User: The target is the C-terminal domain of primosomal protein N from an Acidobacteriota bacterium: MHYPPSTALANVIAQHAKLEEAARVATEIGKFLERLDAPEQRIKVLGPTPAPLARIEGRYRIQFLLKSISRARLHEVLRRLADECDRQGIPPQSVMIDMDPVSIM
The starting binder is a nanobody, numbered here straight along the chain: QVQLVESGGGLVQAGGSLRLSCTASGRTSTPYLLAWFRQAPGKEREFLATVFWIGGSTYYMDSVKGRFTISRDKGKNTVYLQMDSLKPEDTAVYYCTAVYVDDGPKQYWGQGTQVTVSS

Co-folded model of the target and the binder:
């Protein structure tokens, strides 16, 4: 019996007050995930999509949902993603990571 | 340079419908997303809806959800906004915008099309 759910989830959100900048950040996240050859890393990537809670009064939000049967592998991918965002000079406030999200609304 | 050409605006009675079109040209690459905004007299430009080009996922602001439908035709490089149950409050200039990311992020805007909803 798997506890909690049999898969680990992470919601990775690119966000910015300007739509083109949110798209830029989302594109860099997408490029990174593509370079990882996500199937080989046993990570399934869904997205990019608008965030389900994308209220745009302050920020545009674009999300990716990452799924894996290996929580350790998912954490490693997310750590590498965070390192890559830092290396590229992407502000920390432009990338939000939510492990095992309870609600997308 | 990308050109976005909107069409389909006009005068319509409250409760009526219009379909706006926006065709993107000037680049061989495809947009990352397209969106519709509008600007009523004396108000700030307002985001309405977006569609992601590849996956086709959509998002709508609450003010238009259920009344407006965004869609795209990849073969024509065109995005549409079907506007139903129009209200006088929908009177505005409607703008198409496209975001491309293949050579750095760049957002392009159309010239706008007037929609006027009379009571």
């Amino acid at each position: 019996m798997h506890y909690p759910p049999s898969t680990a989830l992470a919601n990775v959100i690119a966000q910015h007050a300007k739509l083109e900048e949110a798209a830029r950040v989302a594109t860099e996240i997408g490029k990174f995930l593509e370079r990882l050859d996500a199937p080989e890393q046993r990570i399934k990537v869904l997205g990019p999509t608008p965030a389900p809670l994308a209220r745009i009064e302050g920020r545009y939000r674009i999300q990716f949902l990452l799924k894996s049967i290996s929580r350790a592998r998912l954490h490693e991918v997310l750590r590498r993603l965070a390192d890559e965002c830092d290396r590229q000079g992407i502000p920390p406030q432009s990338v939000m990571i939510d492990m095992d999200p309870v609600s997308i609304m | 340079q990308v050109q976005l050409v909107e069409s389909g605006g006009g005068l319509v009675q409250a409760g009526g419908s219009l379909r706006l079109s926006c065709t993107a040209s000037g680049r061989t690459s495809t947009p990352y997303l397209l969106a519709w905004f509008r600007q009523a007299p004396g108000k700030e430009r307002e985001f309405l809806a977006t569609v992601f080009w590849i996956g086709g996922s959509t998002y709508y602001m609450d003010s238009v959800k259920g009344r407006f439908t965004i869609s795209r035709d990849k073969g024509k490089n065109t995005v549409y906004l079907q506007m139903d149950s129009l209200k006088p409050e929908d009177t505005a200039v409607y703008y198409c915008t496209a975001v491309y990311v293949d050579d750095g992020p760049k957002q392009y805007w159309g010239q706008g099309t007037q929609v006027t909803v009379s009571s």
All structures and binding effects discussed here are model estimates, and none has been tested by experiment. The first mutant has isoleucine in place of Tyr59, in CDR2. How does it compare with the parent, the starting design?

Advisor: It is predicted to weaken binding, so the starting design remains the parent. In the parent, Tyr59 lies against Pro50 of the target. Isoleucine is greasy too, but the model finds no reliable placement for it there. A likely reason is the loss of the aromatic ring, whose broad, flat face suits a proline.

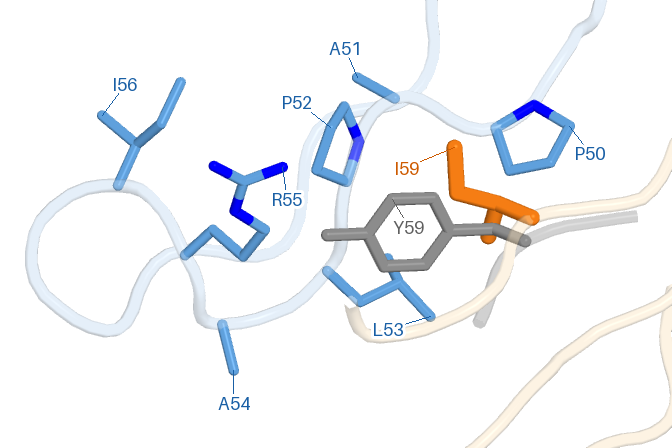
Isoleucine (orange) in place of the binder's Tyr59 (gray), near target residues Pro50 to Ile56 (blue). The close-ups each come from a single predicted structure, whose polar contacts are dashed; a bond that most other predictions lack is treated as absent in the text.

User: What does proline do in place of Val101, in CDR3?

Advisor: This mutation is computed to be unfavorable, and the parent is unchanged. Val101 nestles against Ala23 and Thr27, two residues on a helix of the target. With proline, that contact is no longer modeled with confidence. Proline's ring restricts the backbone, which may disturb the loop that presents this position.

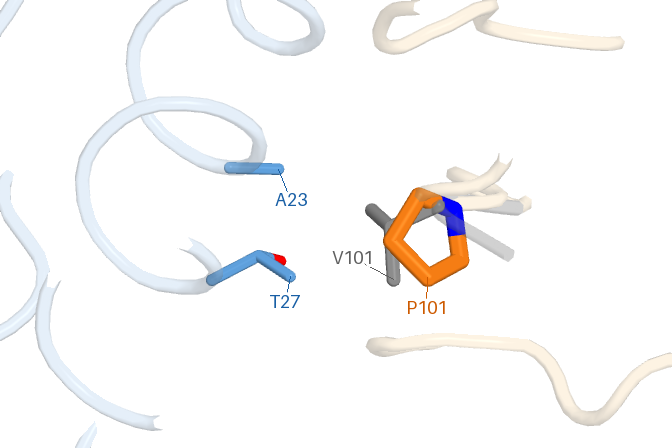
Proline in place of the binder's Val101, with target residues Ala23 and Thr27.

User: And asparagine in place of Pro105, also in CDR3?

Advisor: Computed binding goes down, so Pro105 stays. In the parent it rests on the target's Arg24, and the asparagine has no dependable pose against that residue. The mutation trades a compact nonpolar side chain for a polar one, which probably costs more here than any new polar contact returns.

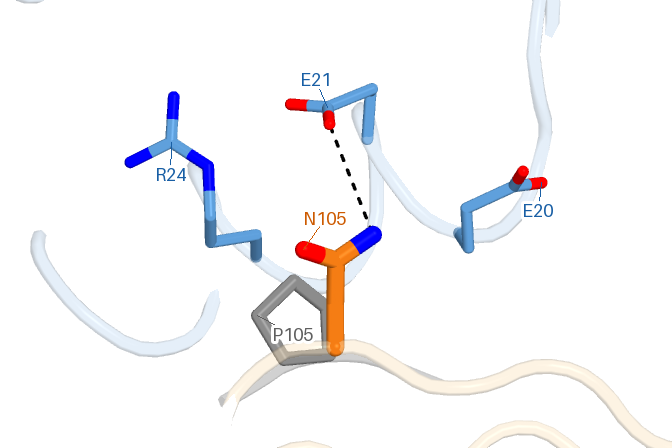
Asparagine in place of the binder's Pro105, near target residues Glu20, Glu21 and Arg24.

User: Next is valine in place of Gln107, near the end of CDR3.

Advisor: The mutant is predicted to bind less well than the parent, which carries on as before. Gln107 reaches Glu20 on the target's helix, whereas the valine cannot be placed there with confidence. Valine is shorter, so it may simply lack the reach.

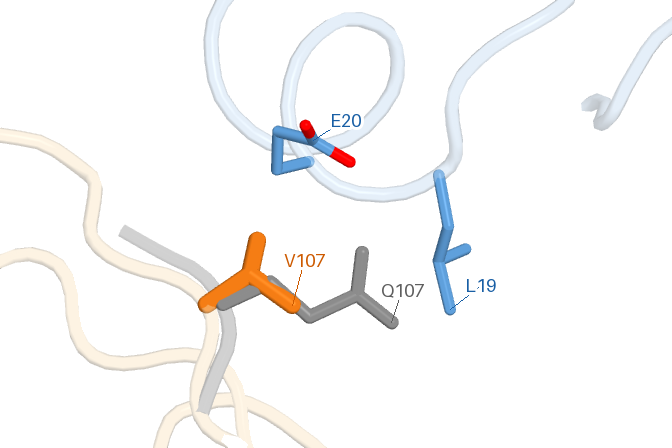
Valine in place of the binder's Gln107, laid onto the parent's pose, with target residues Leu19 and Glu20.

User: Now three mutations at once: phenylalanine in place of Tyr32 and methionine in place of Leu34, both in CDR1, plus threonine in place of Val101.

Advisor: Together they are predicted to stabilize the complex, and this mutant becomes the parent. Phe32 keeps Tyr32's contacts with the target's Ala23 and Pro48 and adds Ile62. Thr101 keeps Ala23 and Thr27 and gains a hydrogen bond to Thr27. Position 34 has no steady contact with the target before or after. Threonine is close to valine in size but carries a hydroxyl, which may help, yet nothing here separates its share from that of the other two.

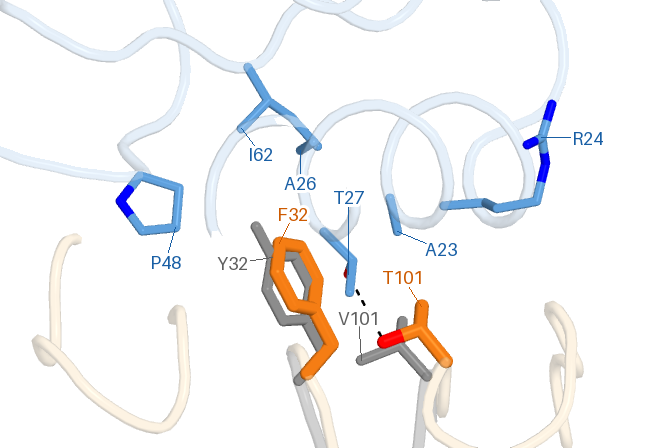
Phenylalanine in place of the binder's Tyr32 and threonine in place of Val101, among target residues Ala23, Arg24, Ala26, Thr27, Pro48 and Ile62.

User: On this new parent, what about isoleucine in place of Val99, in CDR3?

Advisor: It is computed to be unfavorable, so valine is kept. Val99 sits against Leu19 and Glu20 of the target. Isoleucine has the same greasy character and is only slightly larger, yet its pose is uncertain. The space at this point may be too snug for the extra carbon.

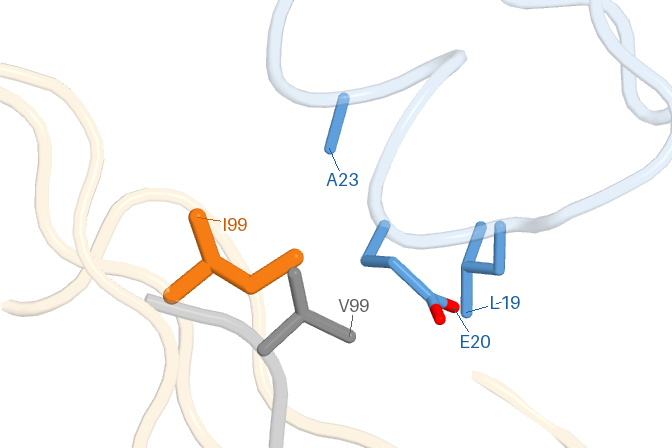
Isoleucine in place of the binder's Val99, with target residues Leu19, Glu20 and Ala23.

User: Isoleucine in place of Tyr59 has been tried on the starting design. What does it do in the current parent?

Advisor: Here it is predicted to weaken binding severely, a larger drop than the plain loss seen before, and the parent stands. Tyr59 now touches the target's Ala54 as well as Pro50, and neither contact is confidently retained by isoleucine. The missing aromatic ring again seems the simplest explanation.

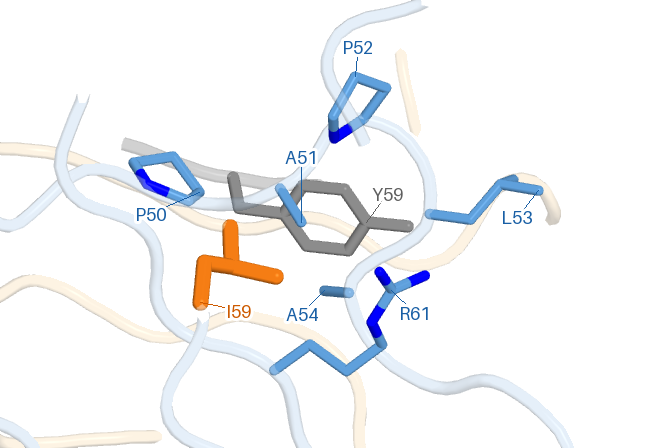
Isoleucine in place of the binder's Tyr59 in the newer parent, near target residues Pro50 to Ala54 and Arg61.

User: And a much larger side chain at position 99, tyrosine in place of Val99?

Advisor: The predicted loss is large, and the parent keeps its valine. Val99's contacts with the target's Leu19 and Glu20 give way to a tyrosine that the model cannot place reliably. Bulk is the probable problem, in keeping with the milder loss from isoleucine.

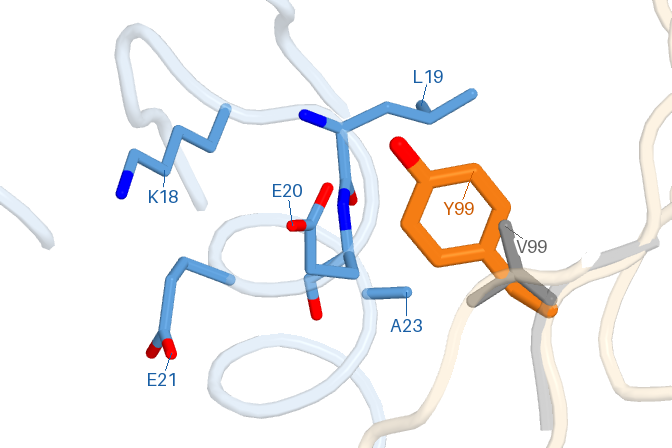
Tyrosine in place of the binder's Val99, laid onto the parent's pose, around target residues Lys18 to Glu21 and Ala23.

User: What happens with tryptophan in place of Thr58, in CDR2?

Advisor: Computed binding stays about level, so the mutation is not carried forward. Thr58 only grazes the target's Pro50, and the tryptophan does no more, despite its size. The binder's Phe47, a framework residue, picks up a contact with the target's Arg55, with no clear benefit. This position appears to lie at the edge of the interface.

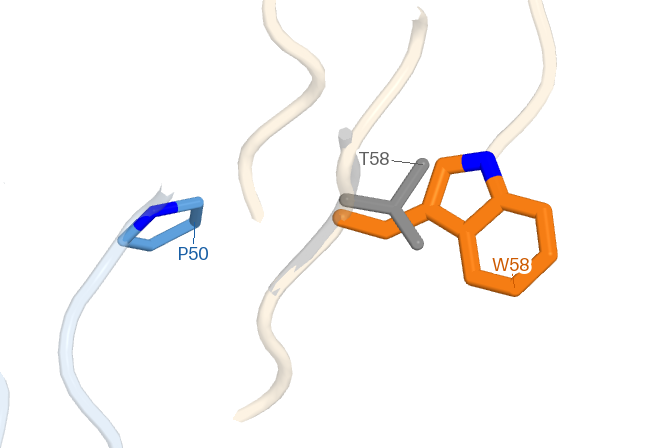
Tryptophan in place of the binder's Thr58, with target residue Pro50.

User: Another triple mutant: glutamine in place of Ser57 and phenylalanine in place of Tyr59, both in CDR2, with serine in place of Val99 in CDR3.

Advisor: This combination is predicted to destabilize the complex badly, and the parent is retained. The parent's Ser57 touches the target's Thr49, Tyr59 meets Pro50 and Ala54, and Val99 meets Leu19 and Glu20. None of the three replacements is placed with confidence. Serine is smaller and more polar than valine, which may hurt beside Leu19, but the damage cannot be divided among the mutations. In particular, this doesn't show whether Tyr59 needs its hydroxyl.

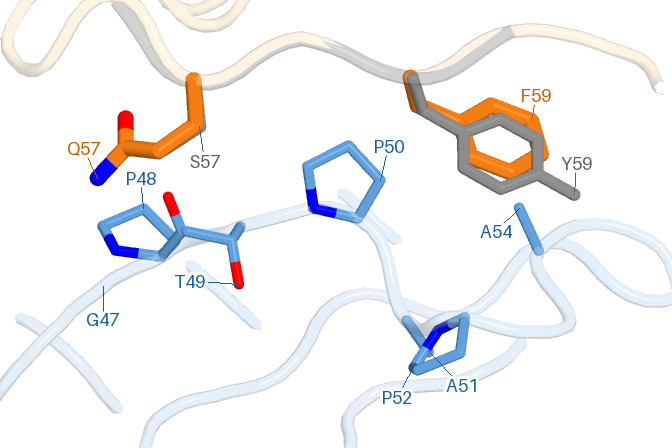
Glutamine in place of the binder's Ser57 and phenylalanine in place of Tyr59, laid onto the parent's pose, near target residues Gly47 to Pro52 and Ala54.

User: How does proline fare in place of Leu33, in CDR1?

Advisor: It is computed to be highly unfavorable, so Leu33 remains. That leucine presses against the target's Leu19, one greasy side chain on another, and the contact is not confidently modeled with proline. Proline is both smaller and more rigid, and either trait could be to blame.

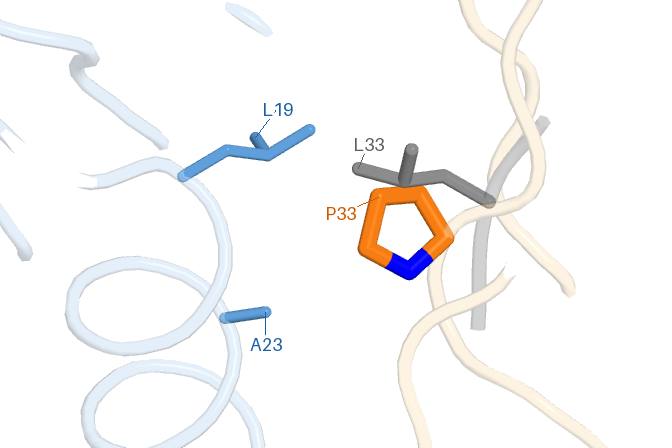
Proline in place of the binder's Leu33, with target residues Leu19 and Ala23.

User: Now three mutations in CDR3: lysine in place of Thr101, glycine in place of Pro105 and methionine in place of Gln107.

Advisor: The net predicted change is negligible, and the parent stays. The binder shifts on the target. Lys101 forms a salt bridge with the target's Glu34 and also touches Thr27, Gly30 and Lys31, but the contact with Ala23 and the hydrogen bond to Thr27 are gone. Gly105 barely meets Arg24 and Thr27, while Met107 still reaches Glu20. Elsewhere, Phe32 trades Ala23 for Ala26 and Thr27, Phe47 gains Leu19, and both Leu33 and Val99 lose Leu19. The new charge pairing may be offset by these losses.

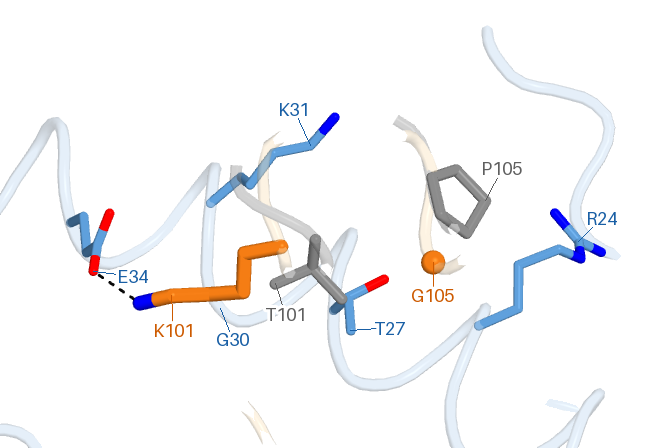
Lysine in place of the binder's Thr101 and glycine in place of Pro105, with the parent laid onto the new pose, near target residues Arg24, Thr27, Gly30, Lys31 and Glu34.

User: What about leucine in place of the binder's Thr50, in CDR2?

Advisor: Predicted binding is essentially unchanged, so the parent keeps its threonine. Thr50 has only a marginal contact with the target's Pro50, and so does the leucine. The added greasy surface apparently finds little to cover.

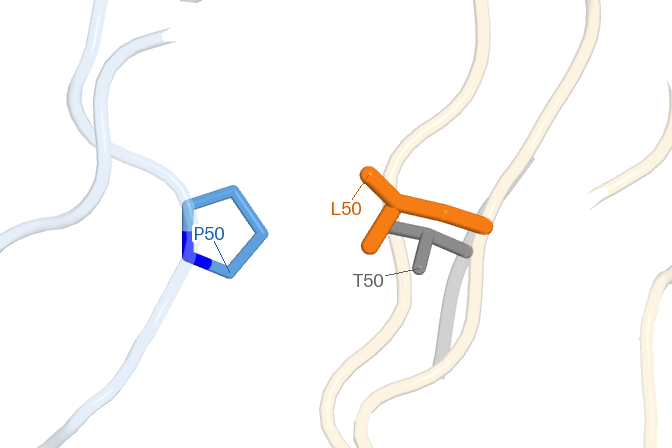
Leucine in place of the binder's Thr50, with target residue Pro50.

User: And valine in place of Tyr59?

Advisor: Computed binding goes down, and the parent is unchanged. Valine does hold on to the target's Pro50, but the contact with Ala54 disappears, as does the one between the binder's Phe47 and the target's Tyr60. Valine is much smaller than tyrosine and has no ring, so it probably covers too little of this surface.

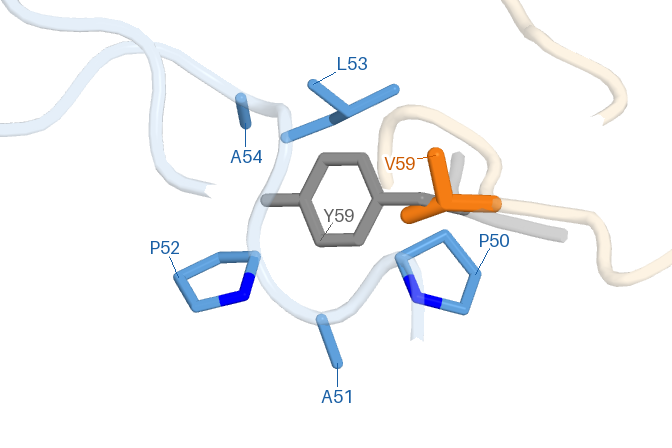
Valine in place of the binder's Tyr59, near target residues Pro50 to Ala54.

User: Back to position 105: alanine in place of Pro105.

Advisor: This mutation is predicted to strengthen binding by a wide margin, and the mutant becomes the parent. Curiously, Ala105 touches the same two target residues as Pro105 does in the previous parent, Glu20 and Arg24. The contacts therefore don't explain the gain. Alanine is small, nonpolar and less rigid than proline, so an easier fit for the loop is possible, but that is a guess.

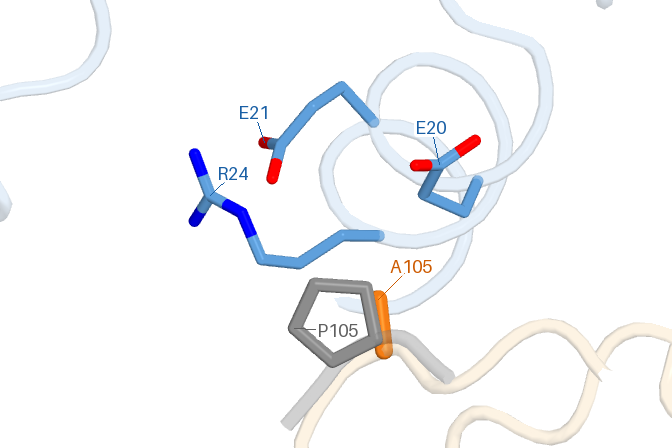
Alanine in place of the binder's Pro105, with target residues Glu20, Glu21 and Arg24.

User: In that parent, what does isoleucine do in place of Phe52, in CDR2?

Advisor: It is predicted to stabilize the complex further, and it becomes part of the parent. At first sight the contacts suggest otherwise: Phe52 meets the target's Pro48, Thr49, Pro50 and Ile62, while Ile52 keeps only Pro50. Its neighbors do more, however. Phe32 gains Ala26, the binder's Thr50 now makes a proper contact with the target's Pro50, and Tyr59 adds Ala51. The smaller side chain may make room for these residues to settle closer.

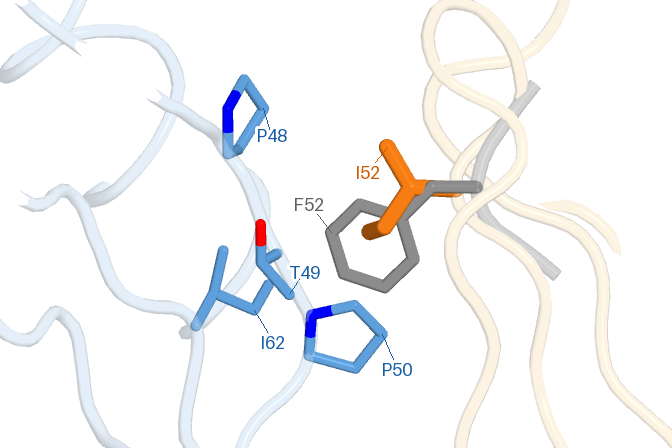
Isoleucine in place of the binder's Phe52, with target residues Pro48, Thr49, Pro50 and Ile62.

User: One more triple mutant: glycine in place of Phe32, aspartate in place of Tyr59 and glycine in place of Val99.

Advisor: The complex is predicted to be far weaker, and the parent stands. In it, Phe32 covers the target's Ala23, Ala26, Pro48 and Ile62, Tyr59 covers Pro50 to Leu53, and Val99 covers Leu19 and Glu20. None of the replacements has a trustworthy pose. Two glycines remove side chains altogether, and aspartate puts a charge on a largely nonpolar patch, so a heavy loss is unsurprising, though the shares can't be separated.

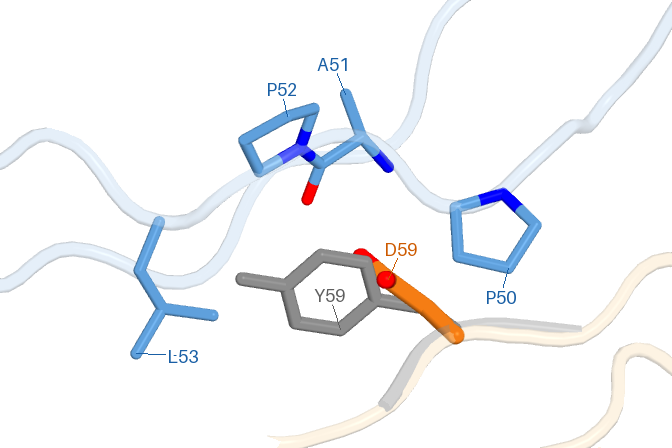
Aspartate in place of the binder's Tyr59, laid onto the parent's pose, with target residues Pro50 to Leu53.

User: Which design is best overall?

Advisor: The last parent is, and its predicted binding is far stronger than the starting design's. It carries Phe32, Met34, Ile52, Thr101 and Ala105, and its interface is modeled with confidence: QVQLVESGGGLVQAGGSLRLSCTASGRTSTPFLMAWFRQAPGKEREFLATVIWIGGSTYYMDSVKGRFTISRDKGKNTVYLQMDSLKPEDTAVYYCTAVYTDDGAKQYWGQGTQVTVSS

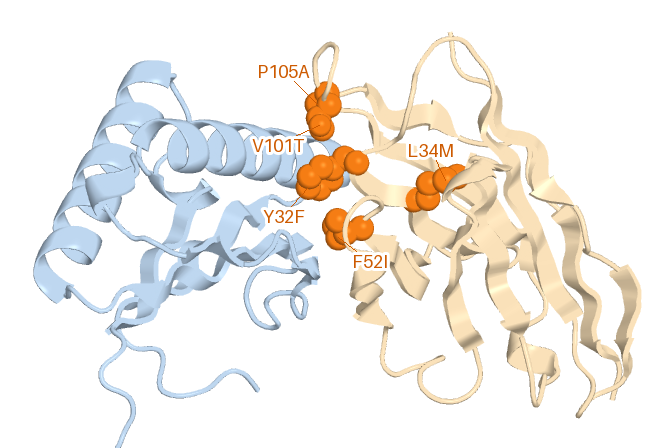
The whole final complex, with the target in pale blue, the binder in pale orange and the side chains that differ from the start as orange spheres.

User: So what does this target want from a binder?

Advisor: The predictions favor a mostly nonpolar surface that follows the target's helix around Leu19 to Thr27 and the stretch from Pro48 to Leu53.

Position 59 calls for a large aromatic side chain over Pro50 and its neighbors. Isoleucine and valine both lose on their own, while phenylalanine and aspartate appear only in losing combinations, so the value of the hydroxyl is open. Position 99 favors valine exactly: isoleucine and tyrosine are each worse, and serine and glycine occur only in poor triple mutants. Leucine at 33 suits the target's Leu19, and proline there is best avoided.

Position 101 favors a compact side chain such as threonine, which can also hydrogen-bond to Thr27, though its benefit is never isolated. Proline is unfavorable there. Lysine can reach Glu34, but the one mutant containing it shows no net gain. At 105, small and nonpolar alanine is the clear preference and asparagine a poor choice. At 107, glutamine has the length to reach Glu20 and valine loses, while methionine is tolerated within a triple mutant.

Phenylalanine at 32 covers several nonpolar target residues, but it is tested only alongside other mutations. At 52, isoleucine is preferred to phenylalanine, a reminder that a bigside chain with more contacts is not always predicted to bind better. Positions 50 and 58 gain nothing from added bulk, so effort is better spent elsewhere.